The surface that the binder covers is a largely helical face of the target, bordered by a short loop. The target is a hydroxyacylglutathione hydrolase C-terminal domain-containing protein from Enterobacteriaceae, and the sequence shown may be only one domain of it. The binder is a 114-residue nanobody (VHH).

Target sequence: SGGCGRLFEGTPSQMYQSLMKINSLPDDTLICCAHEYTLAIIKFALSILPHDSFINEYYRKVKELRVKKQMTLPVILKNERKINLFLRTEDIDLINEINKETILQQPEARFAWLRSKKDTF

Starting nanobody: QVQLQESGGGLVQAGGSLRLSCAASGSISSANQVGWYRQAPGKQREFVAISVGRYPFYAGSVKGRFTISRDNAKNTVYLQMNSLEPEDTAVYYCNVVIGKSQYWGQGTQVTVSA

Backbone model:
């Protein structure tokens, strides 16, 4: 895999700030991640939003690539914004899902909710 | 219905420290969020610090200086405020979210003099 580092877990605040900086970059920015990280993010996202059409289609594509051979799957930021729920803390579909359990007005709180769910995933 | 009572505010010189406390009338162990907000005269209430699960978050202006914590046995939420600046002058409000219900205290004044 040609130079894609793993995203390591820091404190939730550090992770949130790092993701917000990445989110400010242009749509066509390449996000190079280990394949295992991408699959983990997708599986988690579907555990929260099981009917999201983009995430389901993307999961199918990633599974097909894995069957053919292990390879680094570069992701443009435009697509990462749709599959990585940690970048969707202001998205109405995610907010509505959280609202089934609680009401968290700050995007940081919704980020922490996701982190807590992922910790027990 | 949970009632919240803030204490620990007051007048302090710049560079000083204060510890705010927020006593809850009922259990906060099941709270989805605990937090502190503040409102300066003529401004809207703004987020200062929140804790969701074990994950604290801070506004940029207070990061590294303020620490949120809680003691579930005492049903109390704390805000440790270090290296206070005149810009921190405000009424500080405790906030607790349990399920879909949100509870607020009446606020405690913090005044930081130059």
């Amino acid at each position: 895999s040609g130079g894609c580092g793993r995203l390591f877990e820091g404190t939730p605040s550090q992770m949130y700030q790092s993701l917000m900086k990445i989110n400010s970059l242009p749509d066509d920015t390449l996000i190079c991640c280990a394949h295992e990280y991408t699959l983990a993010i997708i599986k988690f996202a579907l555990s929260i939003l099981p009917h999201d059409s983009f995430i389901n289609e993307y999961y199918r594509k990633v599974k097909e690539l894995r069957v053919k051979k292990q390879m680094t799957l570069p992701v443009i930021l435009k697509n990462e914004r749709k599959i990585n729920l940690f970048l969707r803390t202001e998205d109405i579909d995610l907010i509505n899902e959280i609202n089934k359990e609680t009401i968290l007005q700050q995007p940081e709180a919704r980020f922490a909710w996701l982190r807590s769910k992922k910790d027990t995933f | 219905q949970v009632q919240l009572q803030e204490s620990g505010g007051g007048l302090v010189q710049a560079g000083g420290s204060l510890r705010l406390s927020c006593a809850a009338s009922g259990s906060i162990s099941s709270a989805n969020q605990v937090g502190w907000y503040r409102q300066a005269p003529g401004k809207q209430r703004e987020f200062v610090a929140i804790s969701v699960g074990r994950y604290p978050f801070y506004a940029g202006s207070v990061k590294g200086r303020f620490t949120i914590s809680r003691d579930n046995a005492k049903n109390t939420v704390y805000l440790q405020m270090n290296s206070l600046e005149p810009e921190d002058t405000a009424v500080y409000y405790c906030n607790v979210v349990i399920g879909k219900s949100q509870y607020w205290g009446q606020g405690t004044q913090v005044t930081v003099s130059a």

Residues are numbered sequentially along each chain, without an antibody numbering scheme. All structures and changes in binding are computed, and none is confirmed by measurement.

At the start, the nanobody's CDR2 lies across the target's helices, while CDR1 and CDR3 meet the loop spanning target Thr102 to Gln106. Each variant is built on and compared with the working design, the best design up to that point. Swaps always refer to nanobody residues.

## Variant 1: Ile50Tyr

Binding to the target is examined for Ile50Tyr in CDR2, and the predicted result is a large loss relative to the working design. Ile50 rests against target Gln106, Glu108 and Ala109, whereas the tyrosine variant cannot be placed reliably on the target. A space that suits a compact aliphatic side chain may be too tight for an aromatic ring. Ile50 stays.

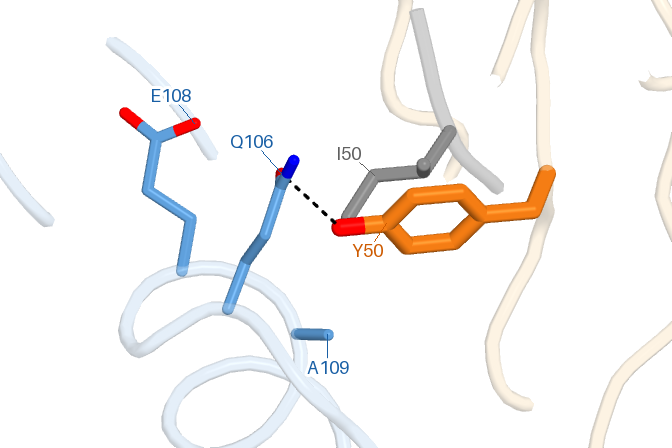
Ile50Tyr beside target Gln106, Glu108 and Ala109, with the old side chain in gray, the new one in orange and target residues in blue. Dashes in these pictures mark polar contacts in a single prediction; a bond that most other predictions lack is treated as absent in the text.

## Variant 2: Tyr55Asn

With Tyr55Asn in CDR2, the binder is predicted to bind the target less avidly. Tyr55 lies against target Pro12, Ala112, Arg115 and Ser116 and hydrogen-bonds to Asp119. Asparagine gives no dependable model of the complex. Although it can form hydrogen bonds, it is probably too short to cover this patch and reach the aspartate. The swap is dropped.

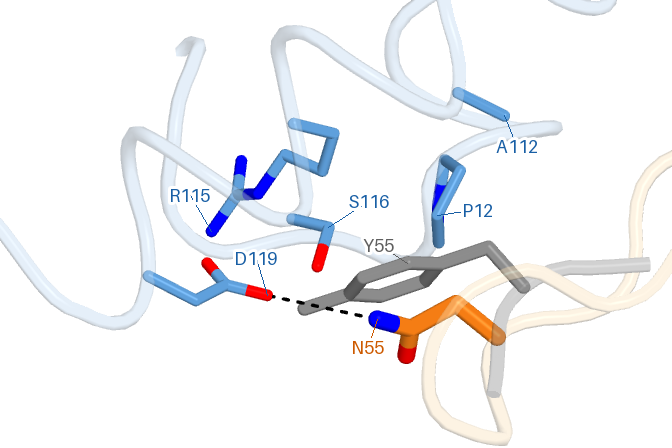
Tyr55Asn with target Pro12, Ala112, Arg115, Ser116 and Asp119.

## Variant 3: Asn32Tyr

If the binder acquires Asn32Tyr in CDR1, the complex is expected to be less stable. Asn32 touches and hydrogen-bonds to Thr102 in the target loop. With tyrosine the binding geometry becomes uncertain, plausibly because the ring crowds a place where a short polar group fits. Asn32 is retained.

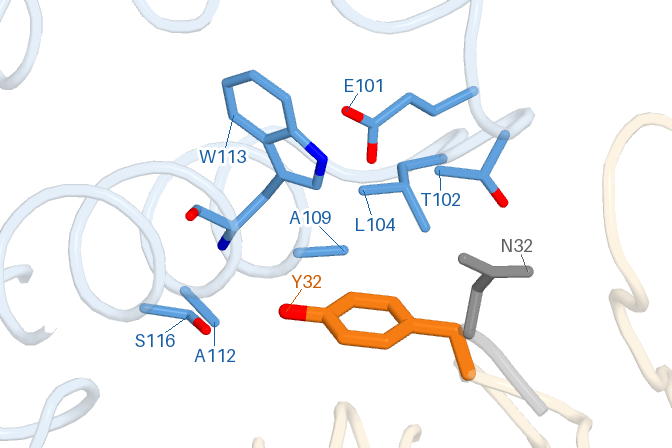
Asn32Tyr with target Glu101, Thr102, Leu104 and Trp113 among the surrounding residues.

## Variant 4: Asn32Asp

For Asn32Asp, the computed result is approximate parity with the working design. Aspartate has nearly the shape of asparagine and preserves both the contact and the hydrogen bond with target Thr102. Size seems to matter more here than charge. Having no clear advantage, the swap is not adopted.

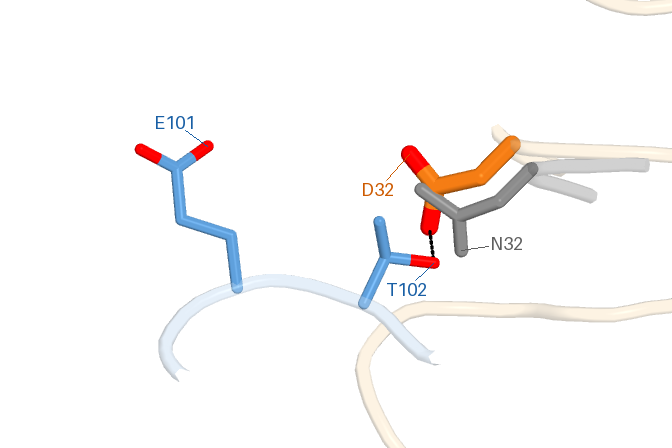
Asn32Asp next to target Glu101 and Thr102.

## Variant 5: Tyr55Phe

With Tyr55Phe, the modelled binder holds the target less tightly. Phenylalanine keeps the ring but lacks the hydroxyl that lets tyrosine bond to target Asp119, and no trustworthy bound arrangement emerges. Together with the asparagine result, this suggests that the site needs both a ring and a polar tip. Tyr55 remains.

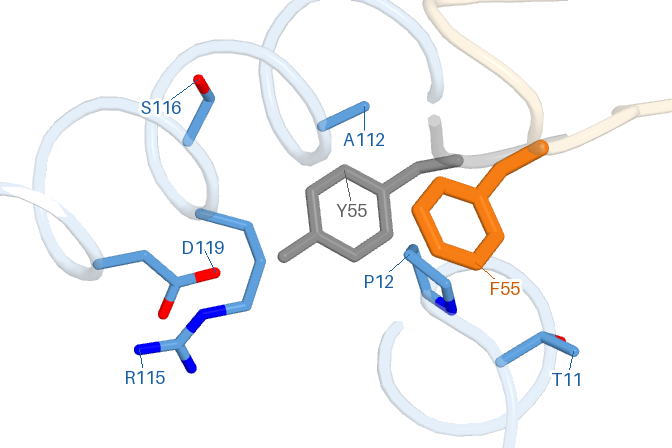
Tyr55Phe with nearby target residues, including Pro12, Arg115 and Asp119.

## Variant 6: Gln102Tyr

Given Gln102Tyr in CDR3, the complex is predicted to be more stable. The glutamine only grazes target Gln105, while tyrosine lies against Ile103 and Gln105 and hydrogen-bonds to the backbone of both. Its rigid ring and hydroxyl appear well suited to a loop with accessible main-chain groups.

Elsewhere, binder Lys100 gains a hydrogen bond to the backbone of target Asn99, and binder Tyr55 settles more closely on target Asp119. This variant becomes the working design.

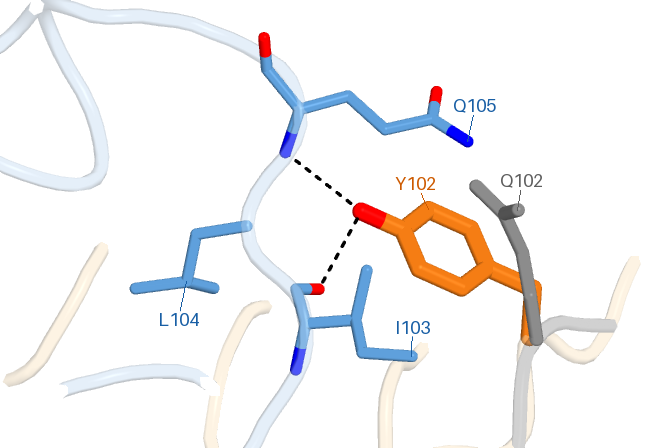
Gln102Tyr alongside target Ile103, Leu104 and Gln105.

## Variant 7: Gln33Tyr

The predicted result for Gln33Tyr in CDR1 is a large loss of binding. In the working design, Gln33 makes only light contact with target Leu104 and Ala109, and the tyrosine variant finds no convincing position on the target. A lightly engaged residue does not necessarily have spare room around it, and the ring may obstruct the approach of the two proteins. Gln33 is kept.

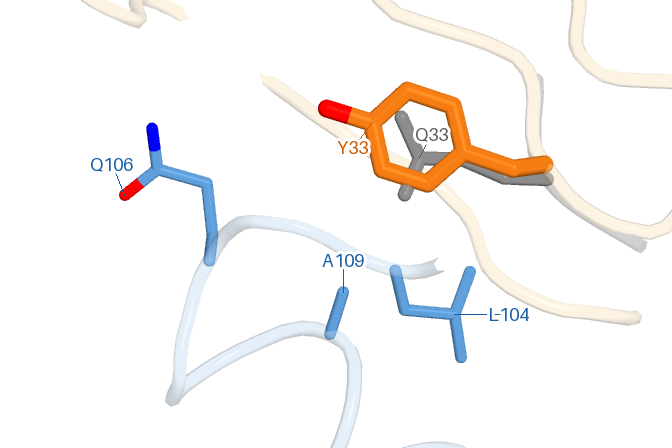
Gln33Tyr near target Leu104, Gln106 and Ala109.

## Variant 8: Gln33Glu and Tyr102Gln

With Gln33Glu and the reversion Tyr102Gln, the binder is expected to bind far less avidly. Glu33 leans on target Leu104. Binder Gln102 touches and hydrogen-bonds to target Gln105 but lacks tyrosine's backbone bonds and its contact with Ile103.

Binder Lys100 gains contact with the target's own Lys100, but CDR2 loosens. Its Val52 leaves target Trp113, its Tyr55 leaves Ala112, and its Arg54 loses the salt bridge to Asp119. The reversion presumably gives back the earlier gain, and a negative charge beside a leucine may add to the cost. Neither swap is carried forward.

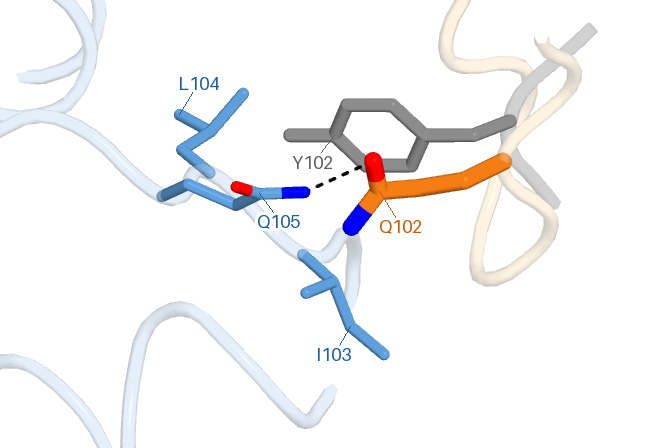
Tyr102Gln alongside target Ile103, Leu104 and Gln105.

## Variant 9: Gly53Thr and Phe57Met

When the binder takes on Gly53Thr and Phe57Met in CDR2, the computed complex is more stable. Gly53 hardly reaches target Ser116, whereas threonine forms a hydrogen bond with it. Met57 occupies the same partly hydrophobic site as phenylalanine, among target Pro12, Ser13, Tyr16, Glu108, Phe111 and Ala112. Binder Lys100 also gains contact with target Thr102.

The new bond could account for the gain, as could a closer fit by the flexible methionine, but the two are not tested separately. Both swaps enter the working design.

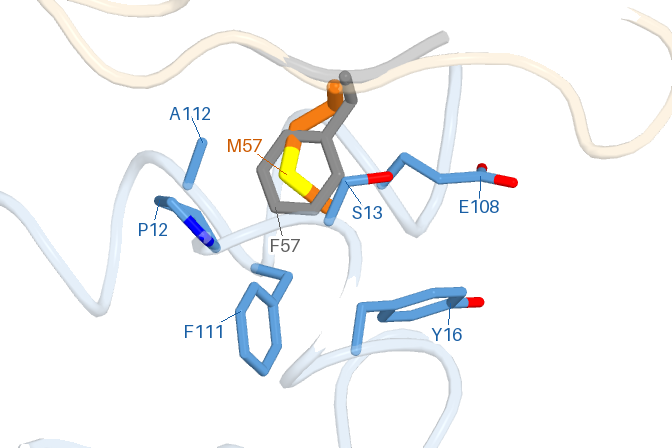
Phe57Met among target Pro12, Ser13, Tyr16, Glu108, Phe111 and Ala112.

## Variant 10: Arg54Tyr and Tyr102Asn

Combining Arg54Tyr in CDR2 with Tyr102Asn gives predicted binding about level with the working design. Tyr54 makes no lasting contact in place of the salt bridge to target Asp119. Asn102 merely brushes target Gln105, giving up both backbone bonds, and binder Lys100 loses its links to target Asn99 and Thr102.

The only gain is a hydrogen bond from binder Asn32 to target Thr102, so the contacts do not explain why so little changes. The working design stays as it is.

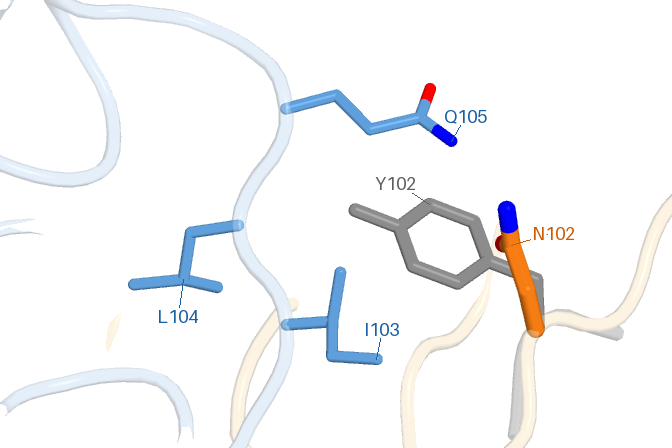
Tyr102Asn alongside target Ile103, Leu104 and Gln105.

## Variant 11: Tyr55Leu and Tyr102Arg

With Tyr55Leu and Tyr102Arg, the binder is predicted to bind less avidly. Leucine still covers target Pro12, Ala112, Arg115 and Ser116 but cannot hydrogen-bond to Asp119. Arginine keeps the bond to the backbone of target Ile103 and the contact with Gln105, while losing the second backbone bond.

Binder Gln33 moves onto target Leu104, and binder Lys100 parts from target Thr102. The loss is consistent with the Tyr55Phe result, although either swap could contribute. Both are discarded.

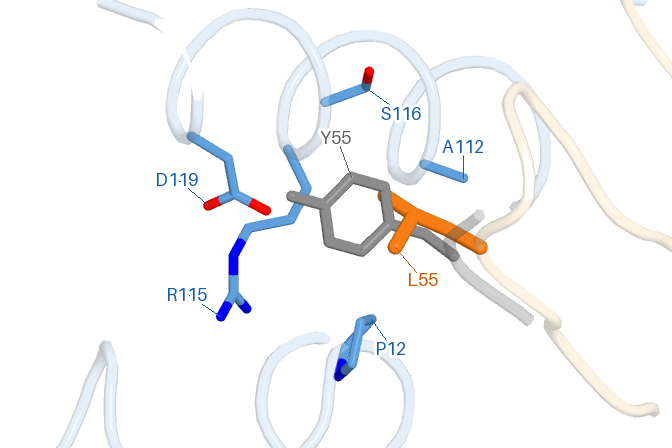
Tyr55Leu with target Pro12, Ala112, Arg115, Ser116 and Asp119.

## Variant 12: Tyr55Arg

If the binder carries Tyr55Arg, the modelled complex is much less stable. Arginine could in principle pair with target Asp119, but the nanobody shifts and the new side chain has no persistent partner. Loss of the ring, perhaps compounded by repulsion from target Arg115, is a likely cause. The tyrosine stays.

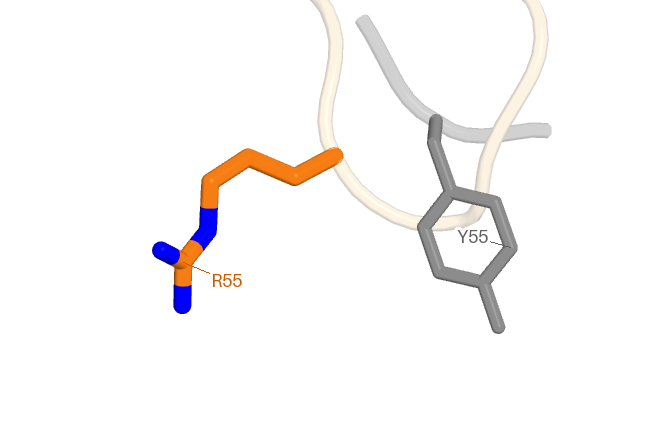
Tyr55Arg with the old binder laid onto the new pose, where no target residue is close enough to be drawn.

## Variant 13: Tyr58Leu and Gly99Asp

For Tyr58Leu in CDR2 together with Gly99Asp in CDR3, the computed result is near parity. Tyr58 only skims target Ser13, while Leu58 forms a hydrogen bond to it through the binder backbone. Asp99 retains the backbone bond that glycine makes to target Thr102. Neither new side chain has an evident role, and the added bond brings no net benefit in this pair. Neither swap is adopted.

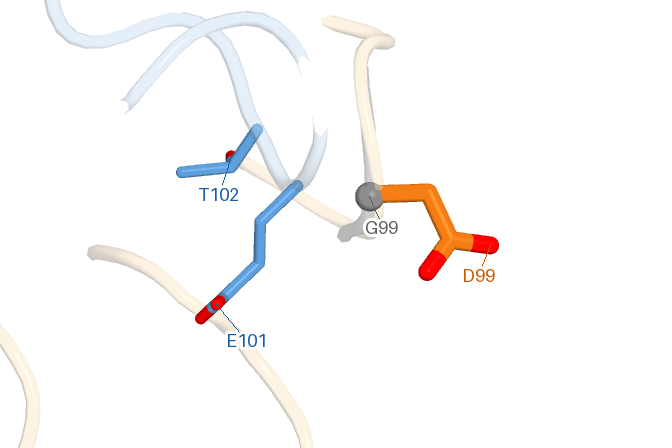
Gly99Asp next to target Glu101 and Thr102.

## Variant 14: Gly99Gln

With Gly99Gln, the binder is expected to bind much as before. The hydrogen bond to target Thr102 again persists. Because it comes from the binder's main chain, it seems indifferent to whether the residue is glycine, aspartate or glutamine. Gly99 is left in place.

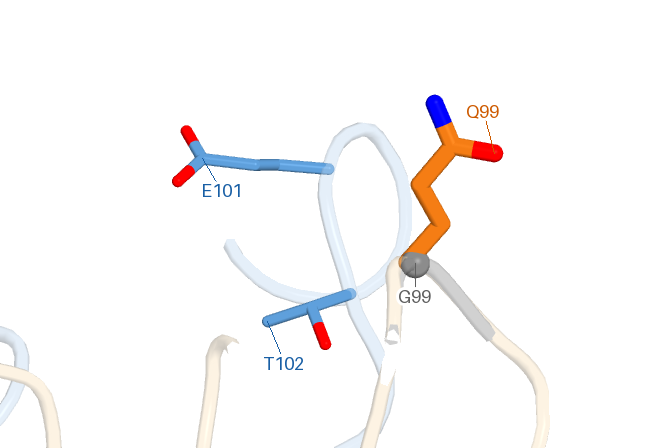
Gly99Gln next to target Glu101 and Thr102.

## Variant 15: Tyr58Gly

Once the binder acquires Tyr58Gly, the complex is predicted to be more stable. A faint contact with target Ser13 becomes a hydrogen bond from the binder backbone, and binder Gln33 comes to rest on target Leu104.

Leucine makes the same bond in variant 13 without a net gain, so the bond alone is an incomplete explanation. Glycine's small size and backbone freedom may let CDR2 seat more comfortably. The swap joins the working design.

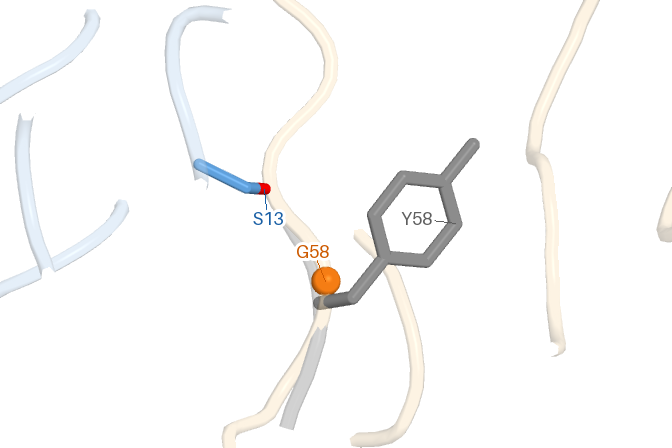
Tyr58Gly beside target Ser13.

## Variant 16: Tyr55Lys

The modelled result for Tyr55Lys is a large loss of binding. Lysine forms a salt bridge with target Asp119 but abandons the contacts with Pro12, Ala112, Arg115 and Ser116. Binder Arg54 loses its own bridge to Asp119, so one ion pair simply replaces another.

Binder Thr53 and Lys100 also lose close contact with target Ser116 and Thr102, respectively. Charge appears to be a poor substitute for the surface covered by the ring, and the swap is rejected.

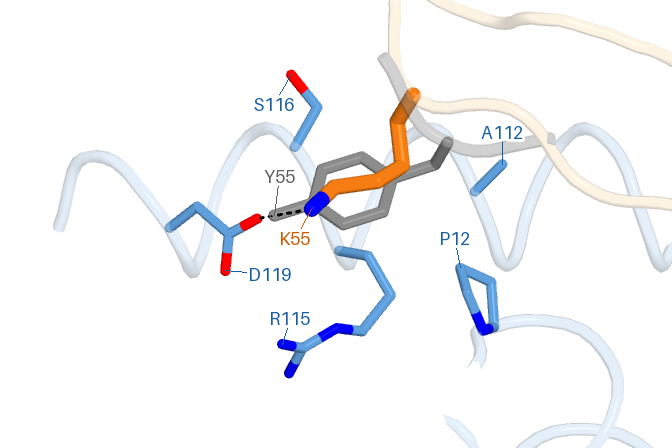
Tyr55Lys with target Pro12, Ala112, Arg115, Ser116 and Asp119.

## The final design and the target's preferences

The best design overall is variant 15, which carries Gly53Thr, Phe57Met, Tyr58Gly and Gln102Tyr. It is predicted to bind far better than the starting nanobody, and its interface is modelled with confidence.

Final nanobody: QVQLQESGGGLVQAGGSLRLSCAASGSISSANQVGWYRQAPGKQREFVAISVTRYPMGAGSVKGRFTISRDNAKNTVYLQMNSLEPEDTAVYYCNVVIGKSYYWGQGTQVTVSA

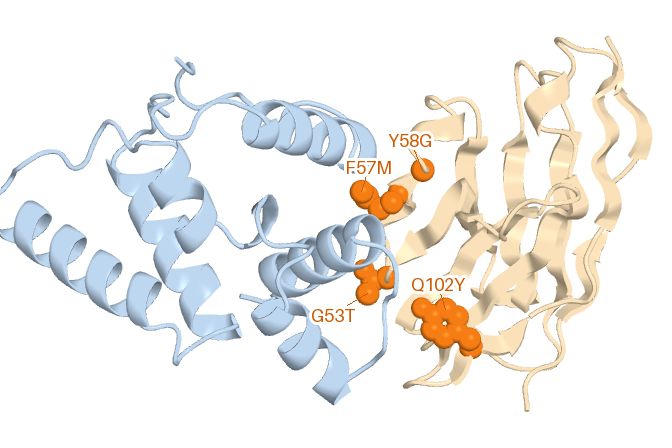
The whole final complex, with the target in pale blue, the binder in pale orange and the side chains that differ from the start as orange spheres.

On the helical face, the predictions favor tyrosine at binder position 55, where it covers the patch around target Pro12 and Ala112 and bonds to Asp119. They favor compact Ile50 against target Glu108 and Ala109, and glycine at position 58, with its backbone meeting target Ser13. Binder Thr53 and Met57 are favored as a pair, offering a small hydroxyl group to target Ser116 and a hydrophobic chain to the site by Tyr16 and Phe111. Binder Arg54 supplies a salt bridge, although variant 10 suggests that it may be dispensable.

Along the target loop, the predictions favor tyrosine over glutamine at binder position 102, bonding to the backbone of target Ile103 and Gln105, though asparagine is tolerated in combination with Tyr54. Binder position 32 suits a short polar residue, and position 99 accepts several side chains because it acts through its backbone.

The predictions argue against tyrosine at binder positions 32, 33 and 50, and possibly against a negative charge at 33. They also disfavor every replacement tried for Tyr55, above all the positively charged ones.